The target is an Lrp/AsnC family transcriptional regulator from a Chloroflexota bacterium.

Target sequence: MCWLEGVGRGRKVHMRAYVLVGTQGDARQVVQKIRALKGVKEADAVWGPSDVIALVEVDSWQELSDLVAGHMRAIAGVTSTDTRIVL

Starting minibinder sequence: SRAAREFYEALARRVPILREVPRVARMMRDLIESLPSDEDIRRVERQAVKVLDGGRSWREAKRELSNELQVYFDIVQTMVEYLEREARRRAQ

Predicted structure:
Amino acid sequence: MCWLEGVGRGRKVHMRAYVLVGTQGDARQVVQKIRALKGVKEADAVWGPSDVIALVEVDSWQELSDLVAGHMRAIAGVTSTDTRIVL
Amino acid sequence: SRAAREFYEALARRVPILREVPRVARMMRDLIESLPSDEDIRRVERQAVKVLDGGRSWREAKRELSNELQVYFDIVQTMVEYLEREARRRAQ
């Protein structure tokens, strides 16, 4: 369920996103660390232009930013992220 | 806030179909209003406008933003790309 009406900072809105993660080195170790993060439902190393794809669920834009920018990007080996919100 | 309204209007001028897709319009306003400060709203706006006015790619413009703001910028890009596809669909 998505509740987007009238939101401000800190309002809860359930949302899903796919995060395309670039890595340096062995993506399998990065995948394990991503899977351990709260809010990550699935993450897999994949062939293609991105090294890892993660599915995340969060309850606010701020939680999404904290998860991706604050936690995913802090993992050793992560070089980039690209967040695609599910519409 | 004034900054959020102005950013939304800058997008709507450049991607007019935004005004015609209510669900995305609401999401865009809510996303912009959730940015941490008015200054951050202005930073994201400047980079989005550079892309929409044809001066930069999304990837190039994104590099100028902090890691935190890049997440918001990715979402703006996603919504804009969706709107551009919708505009093409309606033109067929």
């Amino acid at each position: 369920m998505c509740w987007l009406e009238g939101v401000g900072r800190g309002r809860k809105v359930h949302m899903r996103a796919y995060v395309l993660v670039g890595t340096q080195g062995d993506a399998r170790q990065v995948v394990q660390k991503i899977r351990a993060l709260k809010g990550v439902k699935e993450a897999d190393a994949v062939w293609g232009p991105s090294d890892v794809i993660a599915l995340v669920e969060v309850d606010s834009w701020q939680e999404l930013s904290d998860l991706v920018a604050g936690h995913m990007r802090a993992i050793a080996g992560v070089t980039s992220t690209d967040t695609r919100i599910v519409l | 806030s004034r900054a959020a309204r102005e950013f939304y209007e800058a997008l709507a001028r450049r991607v007019p179909i935004l005004r015609e897709v209510p669900r995305v319009a609401r999401m865009m306003r809510d996303l912009i209003e959730s940015l941490p400060s008015d200054e951050d709203i202005r930073r994201v706006e400047r980079q989005a406008v550079k892309v929409l006015d044809g001066g930069r790619s999304w990837r190039e413009a994104k590099r100028e933003l902090s890691n935190e703001l890049q997440v918001y910028f990715d979402i703006v890009q996603t919504m804009v790309e969706y709107l551009e596809r919708e505009a093409r669909r309606r033109a067929q």

Every structure here is computed rather than measured, as is every verdict on whether a swap strengthens, weakens or preserves binding.

## Candidate 1

The binder swaps p.Ser34Ala and p.Tyr72Lys are together strongly disfavored by the calculation. Ala34, in helix 3, still rests against the target's Trp61. In helix 6, Tyr72 hydrogen-bonds to target Gln62 and lies against Ser65, whereas lysine offers only a hydrogen bond to Ser65. Losing the ring may matter, but either swap could contribute. The starting design remains the parent sequence.

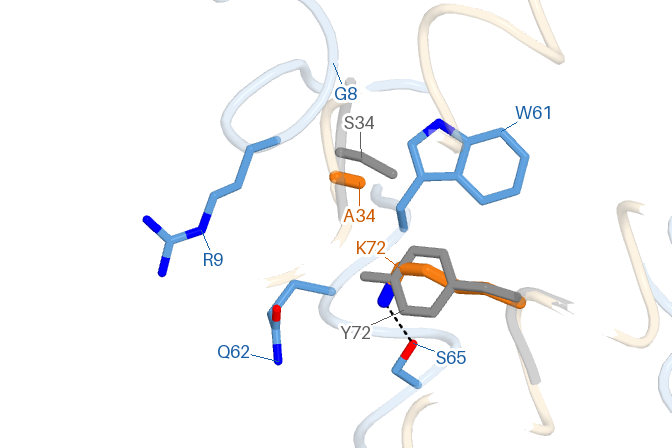
The p.Tyr72Lys and p.Ser34Ala swaps near target Trp61, Gln62 and Ser65, with old side chains gray, new ones orange and target residues blue. Dashes in these pictures mark polar contacts in a single prediction; only those that persist from model to model count as bonds in the text.

## Candidate 2

With p.Ser37Ala and p.Tyr72Phe, the modelled interaction gets weaker. Binder position 37 lies in a loop and makes no lasting target contact in either form. Phe72 touches the target's Trp61 and Ser65 but lacks the hydroxyl that bonds to Gln62, a plausible cost. Neither swap is kept.

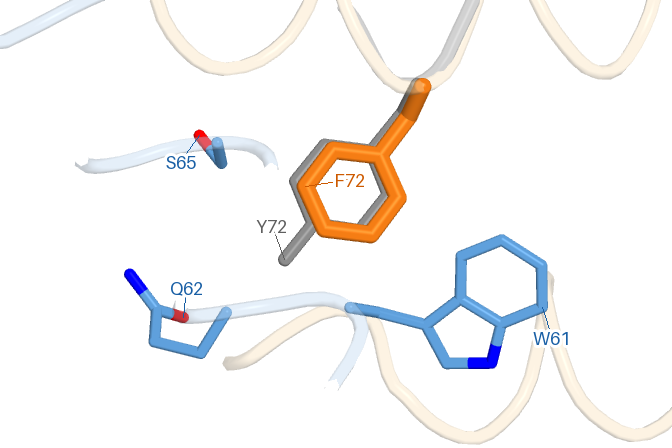
The p.Tyr72Phe swap with target Trp61, Gln62 and Ser65.

## Candidate 3

The pair p.Asp30Ser and p.Glu45Tyr is predicted to improve binding. In helix 3, Asp30 only grazes the target's Trp61, while the smaller, neutral serine hydrogen-bonds to it. Position 45, in helix 4, has no regular target contact before or after. The new bond is the likelier explanation, although neither swap is tested alone. Both enter the parent sequence.

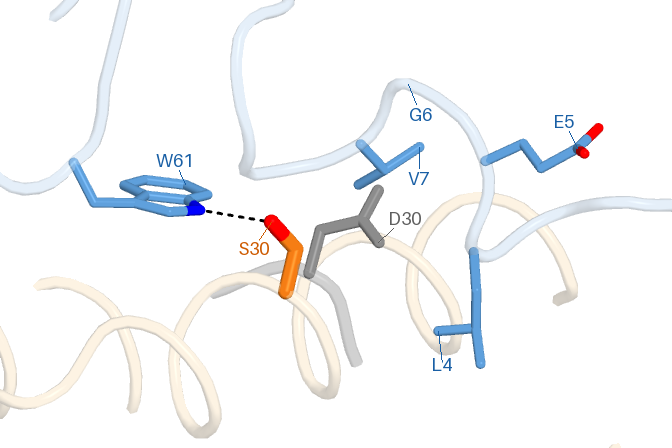
The p.Asp30Ser swap with target Trp61 and residues Leu4 to Val7.

## Candidate 4

The swap p.Glu68Val is disfavored by the calculation and is dropped. This helix 6 position keeps its backbone hydrogen bond to the target's Ser65, while a distant salt bridge between binder Glu81 and target Arg84 disappears. The local contacts explain little, though valine's branched, nonpolar side chain may suit this helical site poorly.

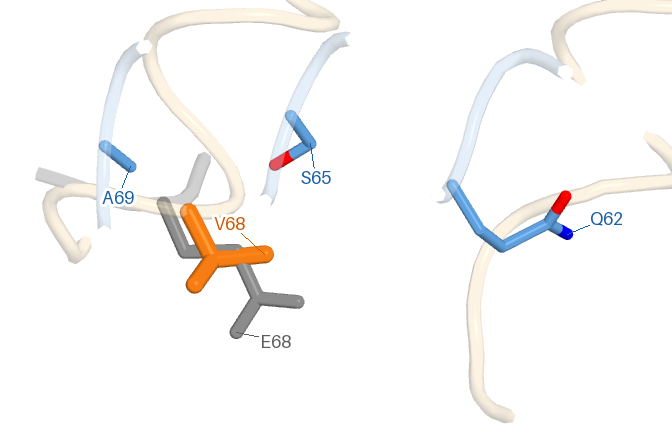
The p.Glu68Val swap with target Gln62, Ser65 and Ala69.

## Candidate 5

Introducing p.Thr78Asp is predicted to impair binding. Thr78, in helix 6, lies against the target's Ile85 and hydrogen-bonds to the backbone of Thr83. Aspartate instead forms a salt bridge with Arg84 and bonds to the Ile85 backbone. These polar contacts apparently fail to repay the lost packing and the cost of stripping water from a charge. Thr78 stays.

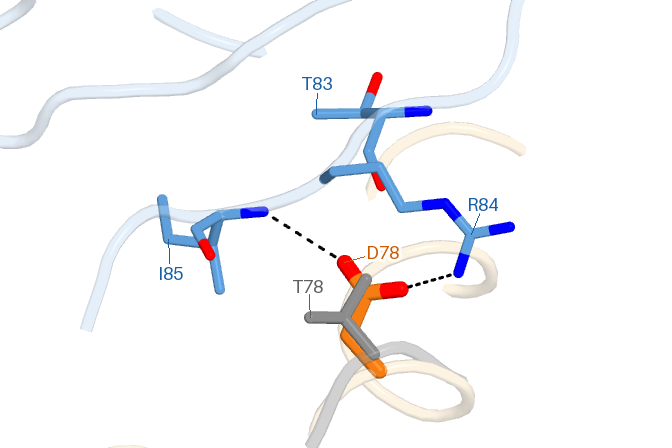
The p.Thr78Asp swap with target Thr83, Arg84 and Ile85.

## Candidate 6

With p.Leu31Pro, the modelled interaction gets much weaker. Proline touches the target's Trp61, as leucine does, but it lacks a backbone amide hydrogen and probably distorts helix 3. Helix 6 also suffers: Thr78 leaves target Ile85, and Glu81 loses its salt bridge to target Arg84. The parent sequence keeps Leu31.

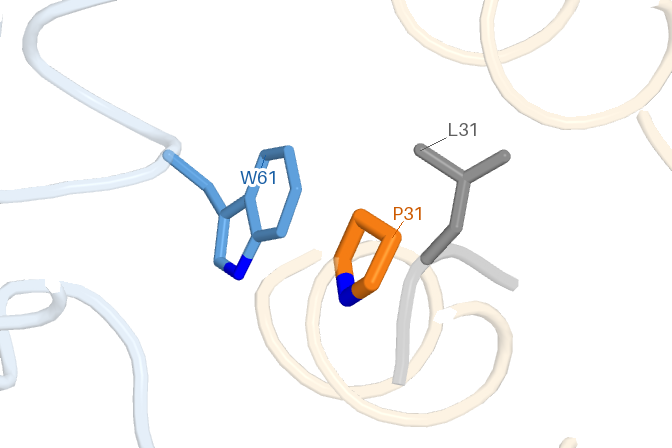
The p.Leu31Pro swap beside target Trp61.

## Candidate 7

The swap p.Val71Phe is predicted to impair binding and is set aside. Val71, in helix 6, nestles against Leu64, Ser65, Val68 and Ala69 on a target helix. Phenylalanine trades Ala69 for Thr83, and the binder shifts, separating its Met27, Lys62 and Asn67 from their target partners. The ring seems too bulky for this site.

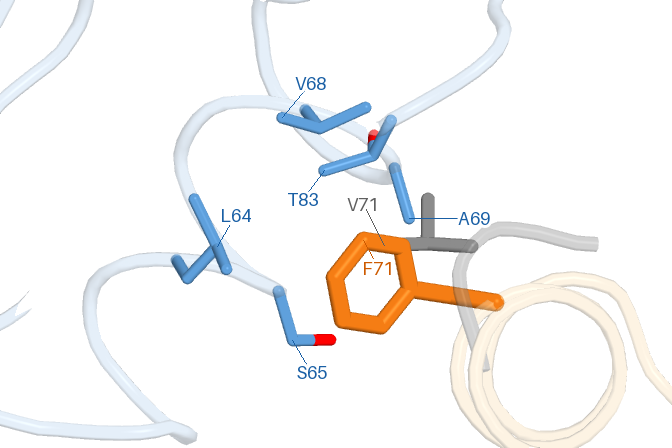
The p.Val71Phe swap with target Leu64, Ser65, Val68, Ala69 and Thr83.

## Candidate 8

Under p.Glu68Arg, predicted binding is essentially unchanged. The hydrogen bond to the target's Ser65 survives, as expected for a bond made through the backbone. Since reversing the charge has so little effect, its sign seems unimportant here. The parent sequence retains Glu68.

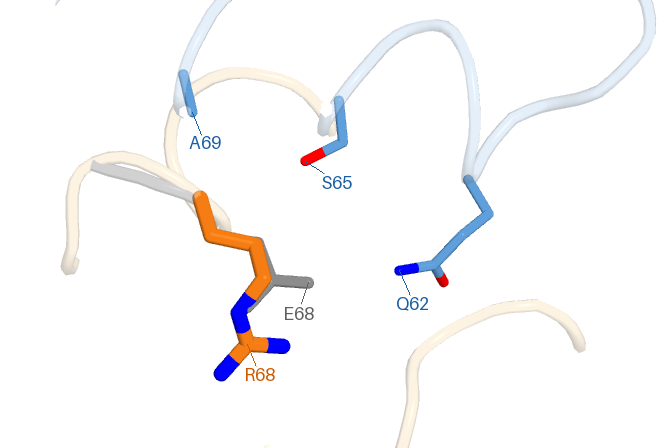
The p.Glu68Arg swap with target Gln62, Ser65 and Ala69.

## Candidate 9

Combining p.Arg23Lys with p.Tyr72Lys makes the modelled interaction weaker, and neither is retained. Position 23, in helix 3, only brushes the target's Leu87 either way. This time Lys72 hydrogen-bonds to target Gln62 and touches Trp61, but no longer covers Ser65. Read alongside candidate 2, this suggests that position 72 benefits from both a ring and a hydrogen-bonding group, though it is never changed alone.

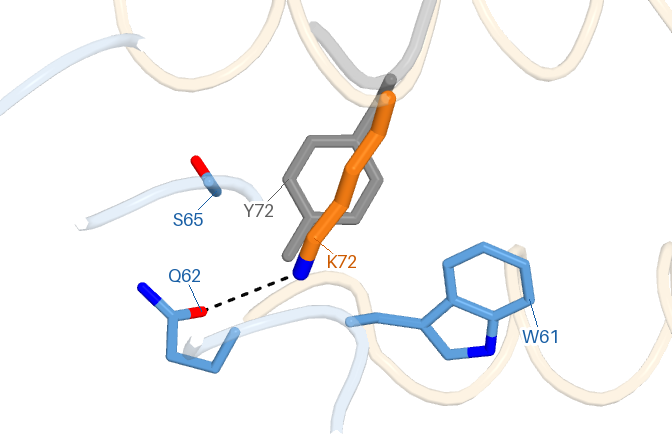
The p.Tyr72Lys swap with target Trp61, Gln62 and Ser65.

## Candidate 10

The helix 6 swaps p.Ile75Leu and p.Tyr82Gln are predicted to impair binding severely. Ile75 spans the target's Trp61 and Ile85; leucine keeps Trp61 but meets Leu64 and Thr83 in place of Ile85, which binder Thr78 also loses. Gln82 still touches target Leu87, without an aromatic face to offer it. Either change could spoil the fit, and both are discarded.

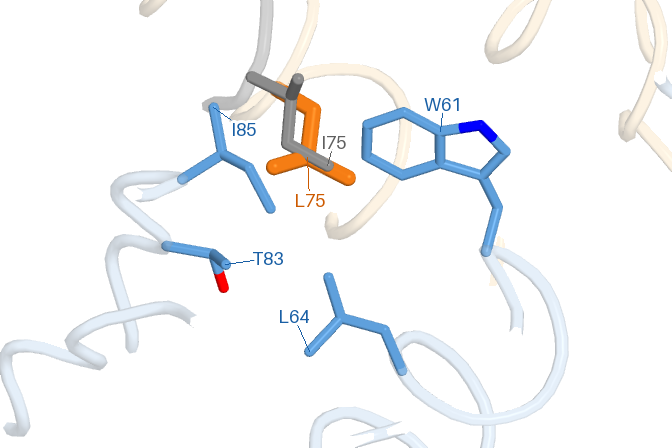
The p.Ile75Leu swap with target Trp61, Leu64, Thr83 and Ile85.

## Candidate 11

The swap p.Met79Tyr is favored by the calculation. From helix 6, methionine hardly reaches the target's Leu87, whereas tyrosine contacts Trp61, Ile85 and Leu87 together. Its broad ring probably buries more of this hydrophobic patch, outweighing the lost contact between binder Met27 and target Leu87. Tyr79 joins the parent sequence.

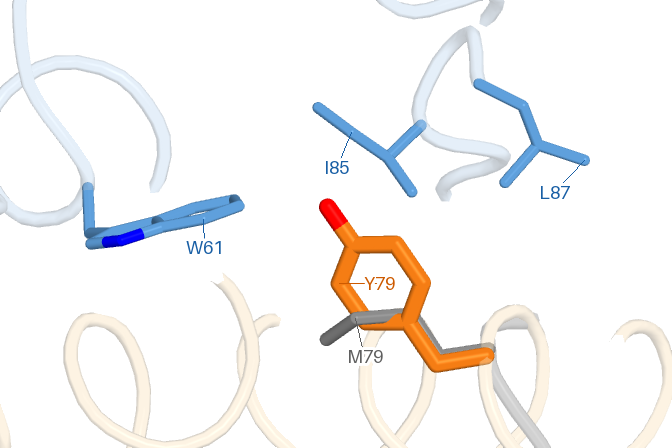
The p.Met79Tyr swap with target Trp61, Ile85 and Leu87.

## Candidate 12

With p.Glu33Gly and p.Gln70Leu, the modelled interaction holds about level. Position 33, in helix 3, has no persistent target contact in either form. In helix 6, Leu70 replaces glutamine's hydrogen bond to the target's Arg73 with packing against the same residue, suggesting that this bond is replaceable. The parent sequence is unchanged.

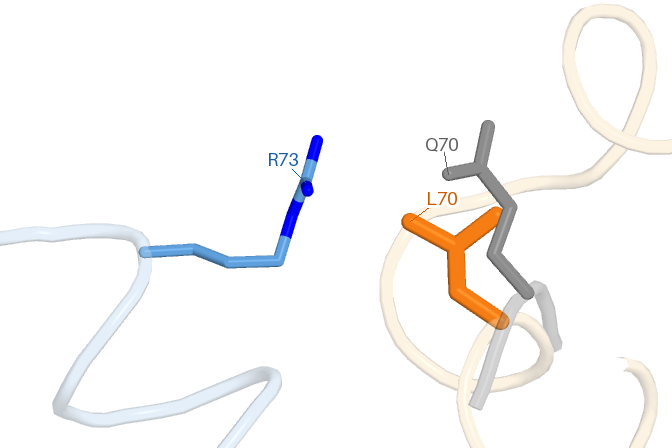
The p.Gln70Leu swap beside target Arg73.

## Candidate 13

Together, p.Arg23Tyr and p.Asp74Thr make the modelled interaction far weaker. Tyr23 loses arginine's faint contact with the target's Leu87. Asp74, in helix 6, lies against target Asp82 and Thr83 and hydrogen-bonds to the Thr83 backbone; threonine scarcely reaches either, and the binder moves. That anchor may be worth more than relief from the like charge of Asp82, though the swaps cannot be separated. Both are dropped.

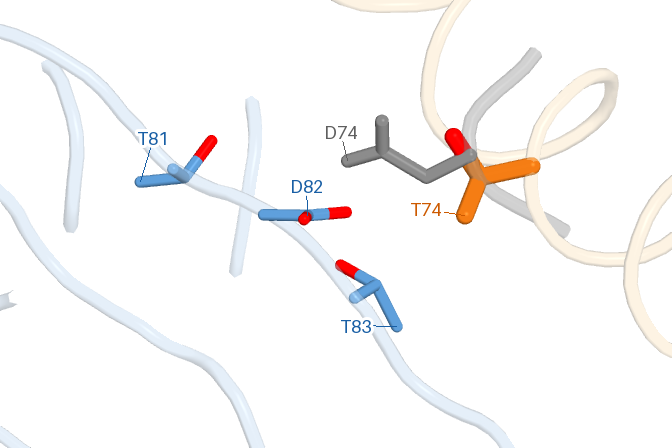
The p.Asp74Thr swap with target Thr81, Asp82 and Thr83.

## Candidate 14

The pair p.Glu68Phe and p.Thr78Gln is heavily disfavored by the calculation and goes no further. In the parent sequence, Glu68 skims the target's Gln62, Ser65 and Ala69, while Thr78 rests on target Ile85. Both replacements are larger and might crowd helix 6 against the target, but no reliable placement of the binder emerges, so the new contacts are unknown.

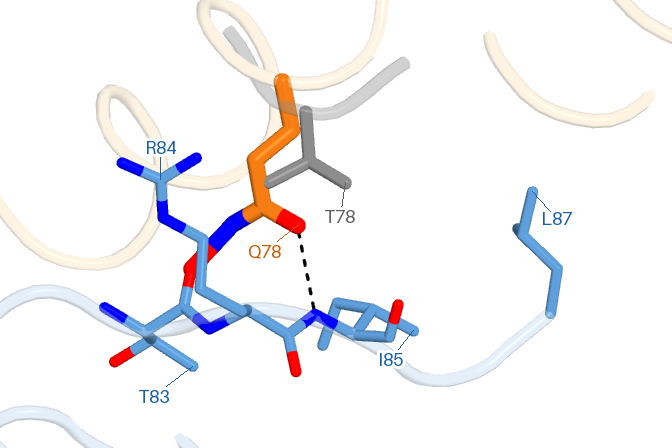
The p.Thr78Gln swap with target Thr83, Arg84, Ile85 and Leu87.

## Candidate 15

The swap p.Asp74Glu is predicted to impair binding. Glutamate preserves aspartate's contacts, remains near the like-charged target Asp82, and adds a salt bridge to target Arg73 and another hydrogen bond to Thr83. The contacts do not explain the decline, although a longer side chain may cost more to hold in place. Asp74 remains.

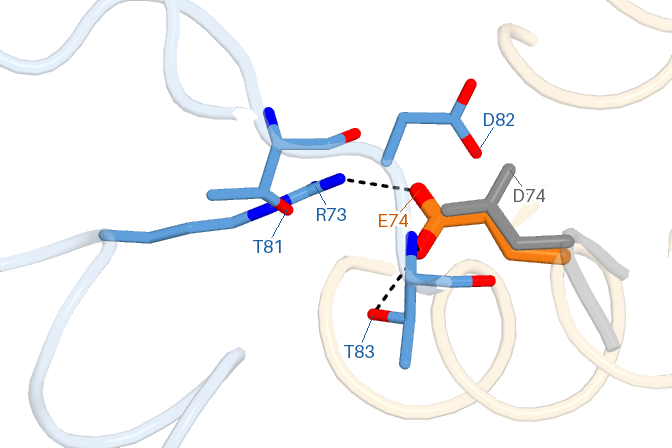
The p.Asp74Glu swap with target Arg73, Thr81, Asp82 and Thr83.

## Candidate 16

With p.Leu31Phe and p.Val71Asp, predicted binding falls sharply, and the binder cannot be placed with confidence. The parent sequence has Leu31 against the target's Trp61 and Val71 against its Ser65, Val68 and Ala69. A charge on that largely nonpolar surface is a likely liability, but the larger ring at 31 may also interfere. Neither swap is adopted.

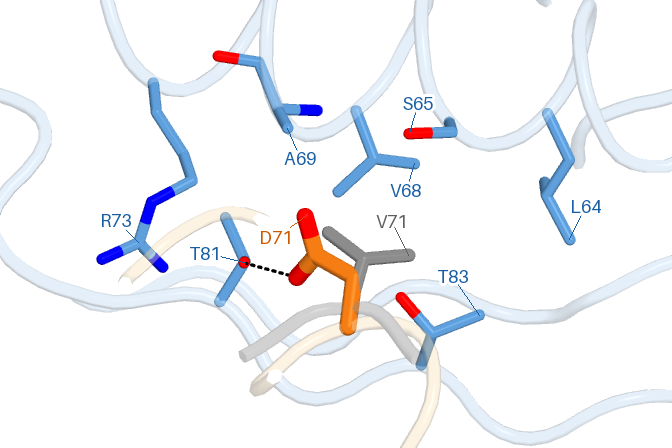
The p.Val71Asp swap with nearby target residues including Leu64, Ser65, Val68 and Ala69.

## Candidate 17

The swap p.Glu68Asp makes no appreciable difference to predicted binding and is not carried forward. Glutamate touches the target only lightly here, while Asp68 makes a backbone hydrogen bond to target Ser65. As with arginine, the position appears to accept a charged side chain without depending on its identity.

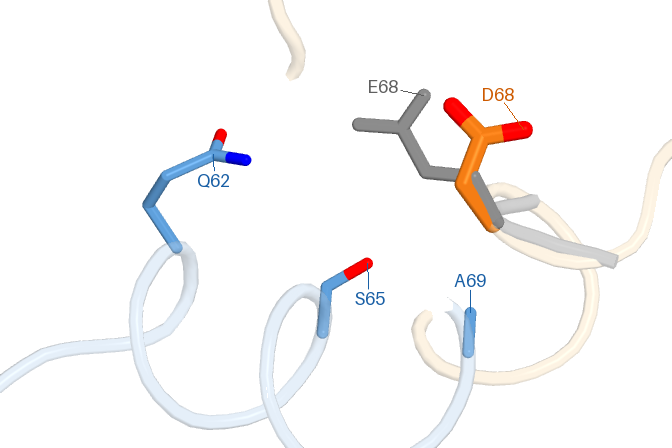
The p.Glu68Asp swap with target Gln62, Ser65 and Ala69.

## Candidate 18

The combination of p.Met27Phe and p.Lys62Thr is strongly disfavored by the calculation. In helix 3, Met27 contacts the target's Trp61, whereas phenylalanine meets Val13 instead. In helix 5, Lys62 hydrogen-bonds to the target's Thr81 backbone despite the nearby positive Arg73; the shorter threonine loses contact. Binder Asp74 also loses its bond to target Thr83, so the hold on that strand appears to loosen. Both swaps are dropped.

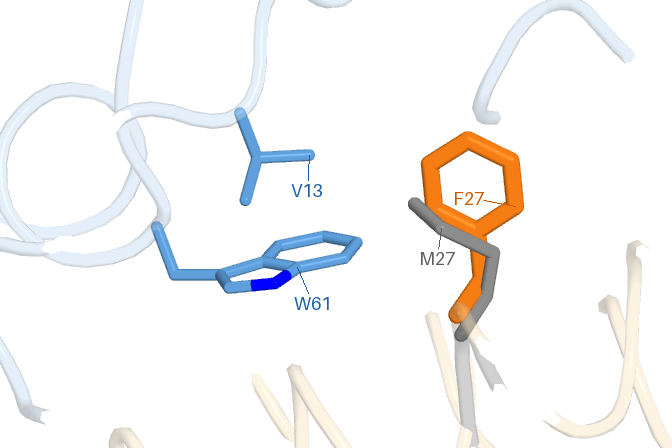
The p.Met27Phe swap with target Val13 and Trp61.

## Candidate 19

With p.Asn67Phe and p.Ile75Ala, both in helix 6, the modelled interaction gets stronger. Phe67 gives up asparagine's hydrogen bond to the target's Arg73 but still lies against it, a pairing that suits an aromatic ring. Ala75 keeps isoleucine's contacts with target Trp61 and Ile85. The binder shifts, bringing its Met27 to target Val13 and its Arg29 to target Trp3, while its Gln70 loses the bond to Arg73. The smaller residue may let the helix settle better, but neither swap can be credited alone. Both are kept.

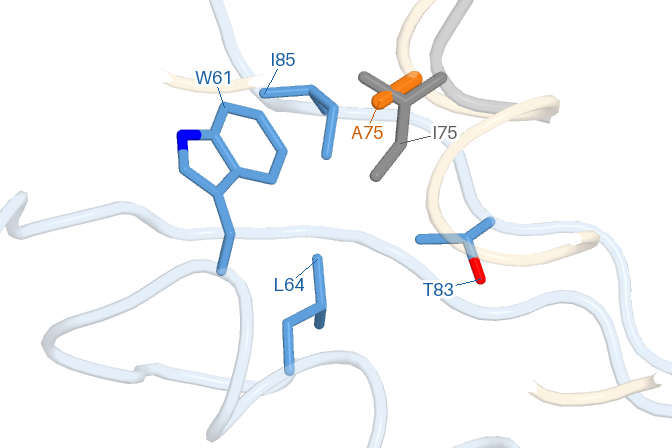
The p.Ile75Ala swap with target Trp61, Leu64, Thr83 and Ile85.

## What the target wants

Candidate 19 is the best design overall, carrying p.Asp30Ser, p.Glu45Tyr, p.Asn67Phe, p.Ile75Ala and p.Met79Tyr. It is predicted to bind far better than the starting design, with a confidently modelled interface.

Final sequence: SRAAREFYEALARRVPILREVPRVARMMRSLIESLPSDEDIRRVYRQAVKVLDGGRSWREAKRELSFELQVYFDAVQTYVEYLEREARRRAQ

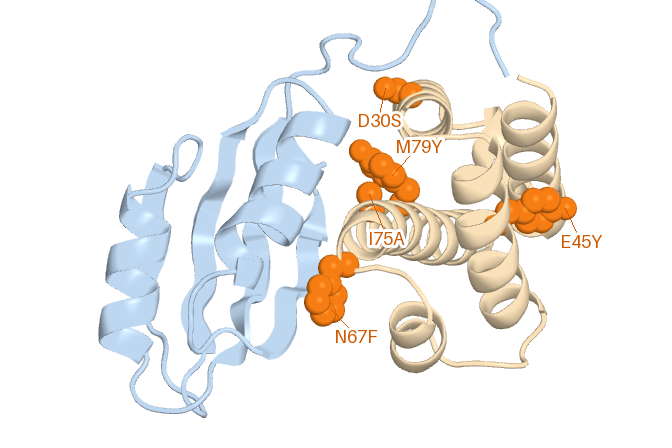
The final complex, with the target pale blue, the binder pale orange and side chains that differ from the start as orange spheres.

The predictions favor covering the target's Trp61, Ile85 and Leu87 with binder helices 3 and 6. Helix 3 surrounds Trp61 with nonpolar Met27 and Leu31, small Ser34 and hydrogen-bonding Ser30. On helix 6, the clearest preference is for a broad ring at 79, where tyrosine spans the patch. Compact side chains suit 71 (valine) and 78 (threonine). Paired swaps point more tentatively to tyrosine at 72 and 82, and to alanine at 75 together with phenylalanine at 67.

Along the target's strand, the models favor keeping binder Lys62 and Asp74, which bond to the backbone of target Thr81 and Thr83. Binder position 68 accepts either charge, and position 70 appears to tolerate leucine.

The calculations argue against proline at binder position 31, valine at 68, a bulky ring or probably a charge at 71, and aspartate at 78. They also caution against counting on added salt bridges: those gained at 74 and 78 both come with weaker predicted binding.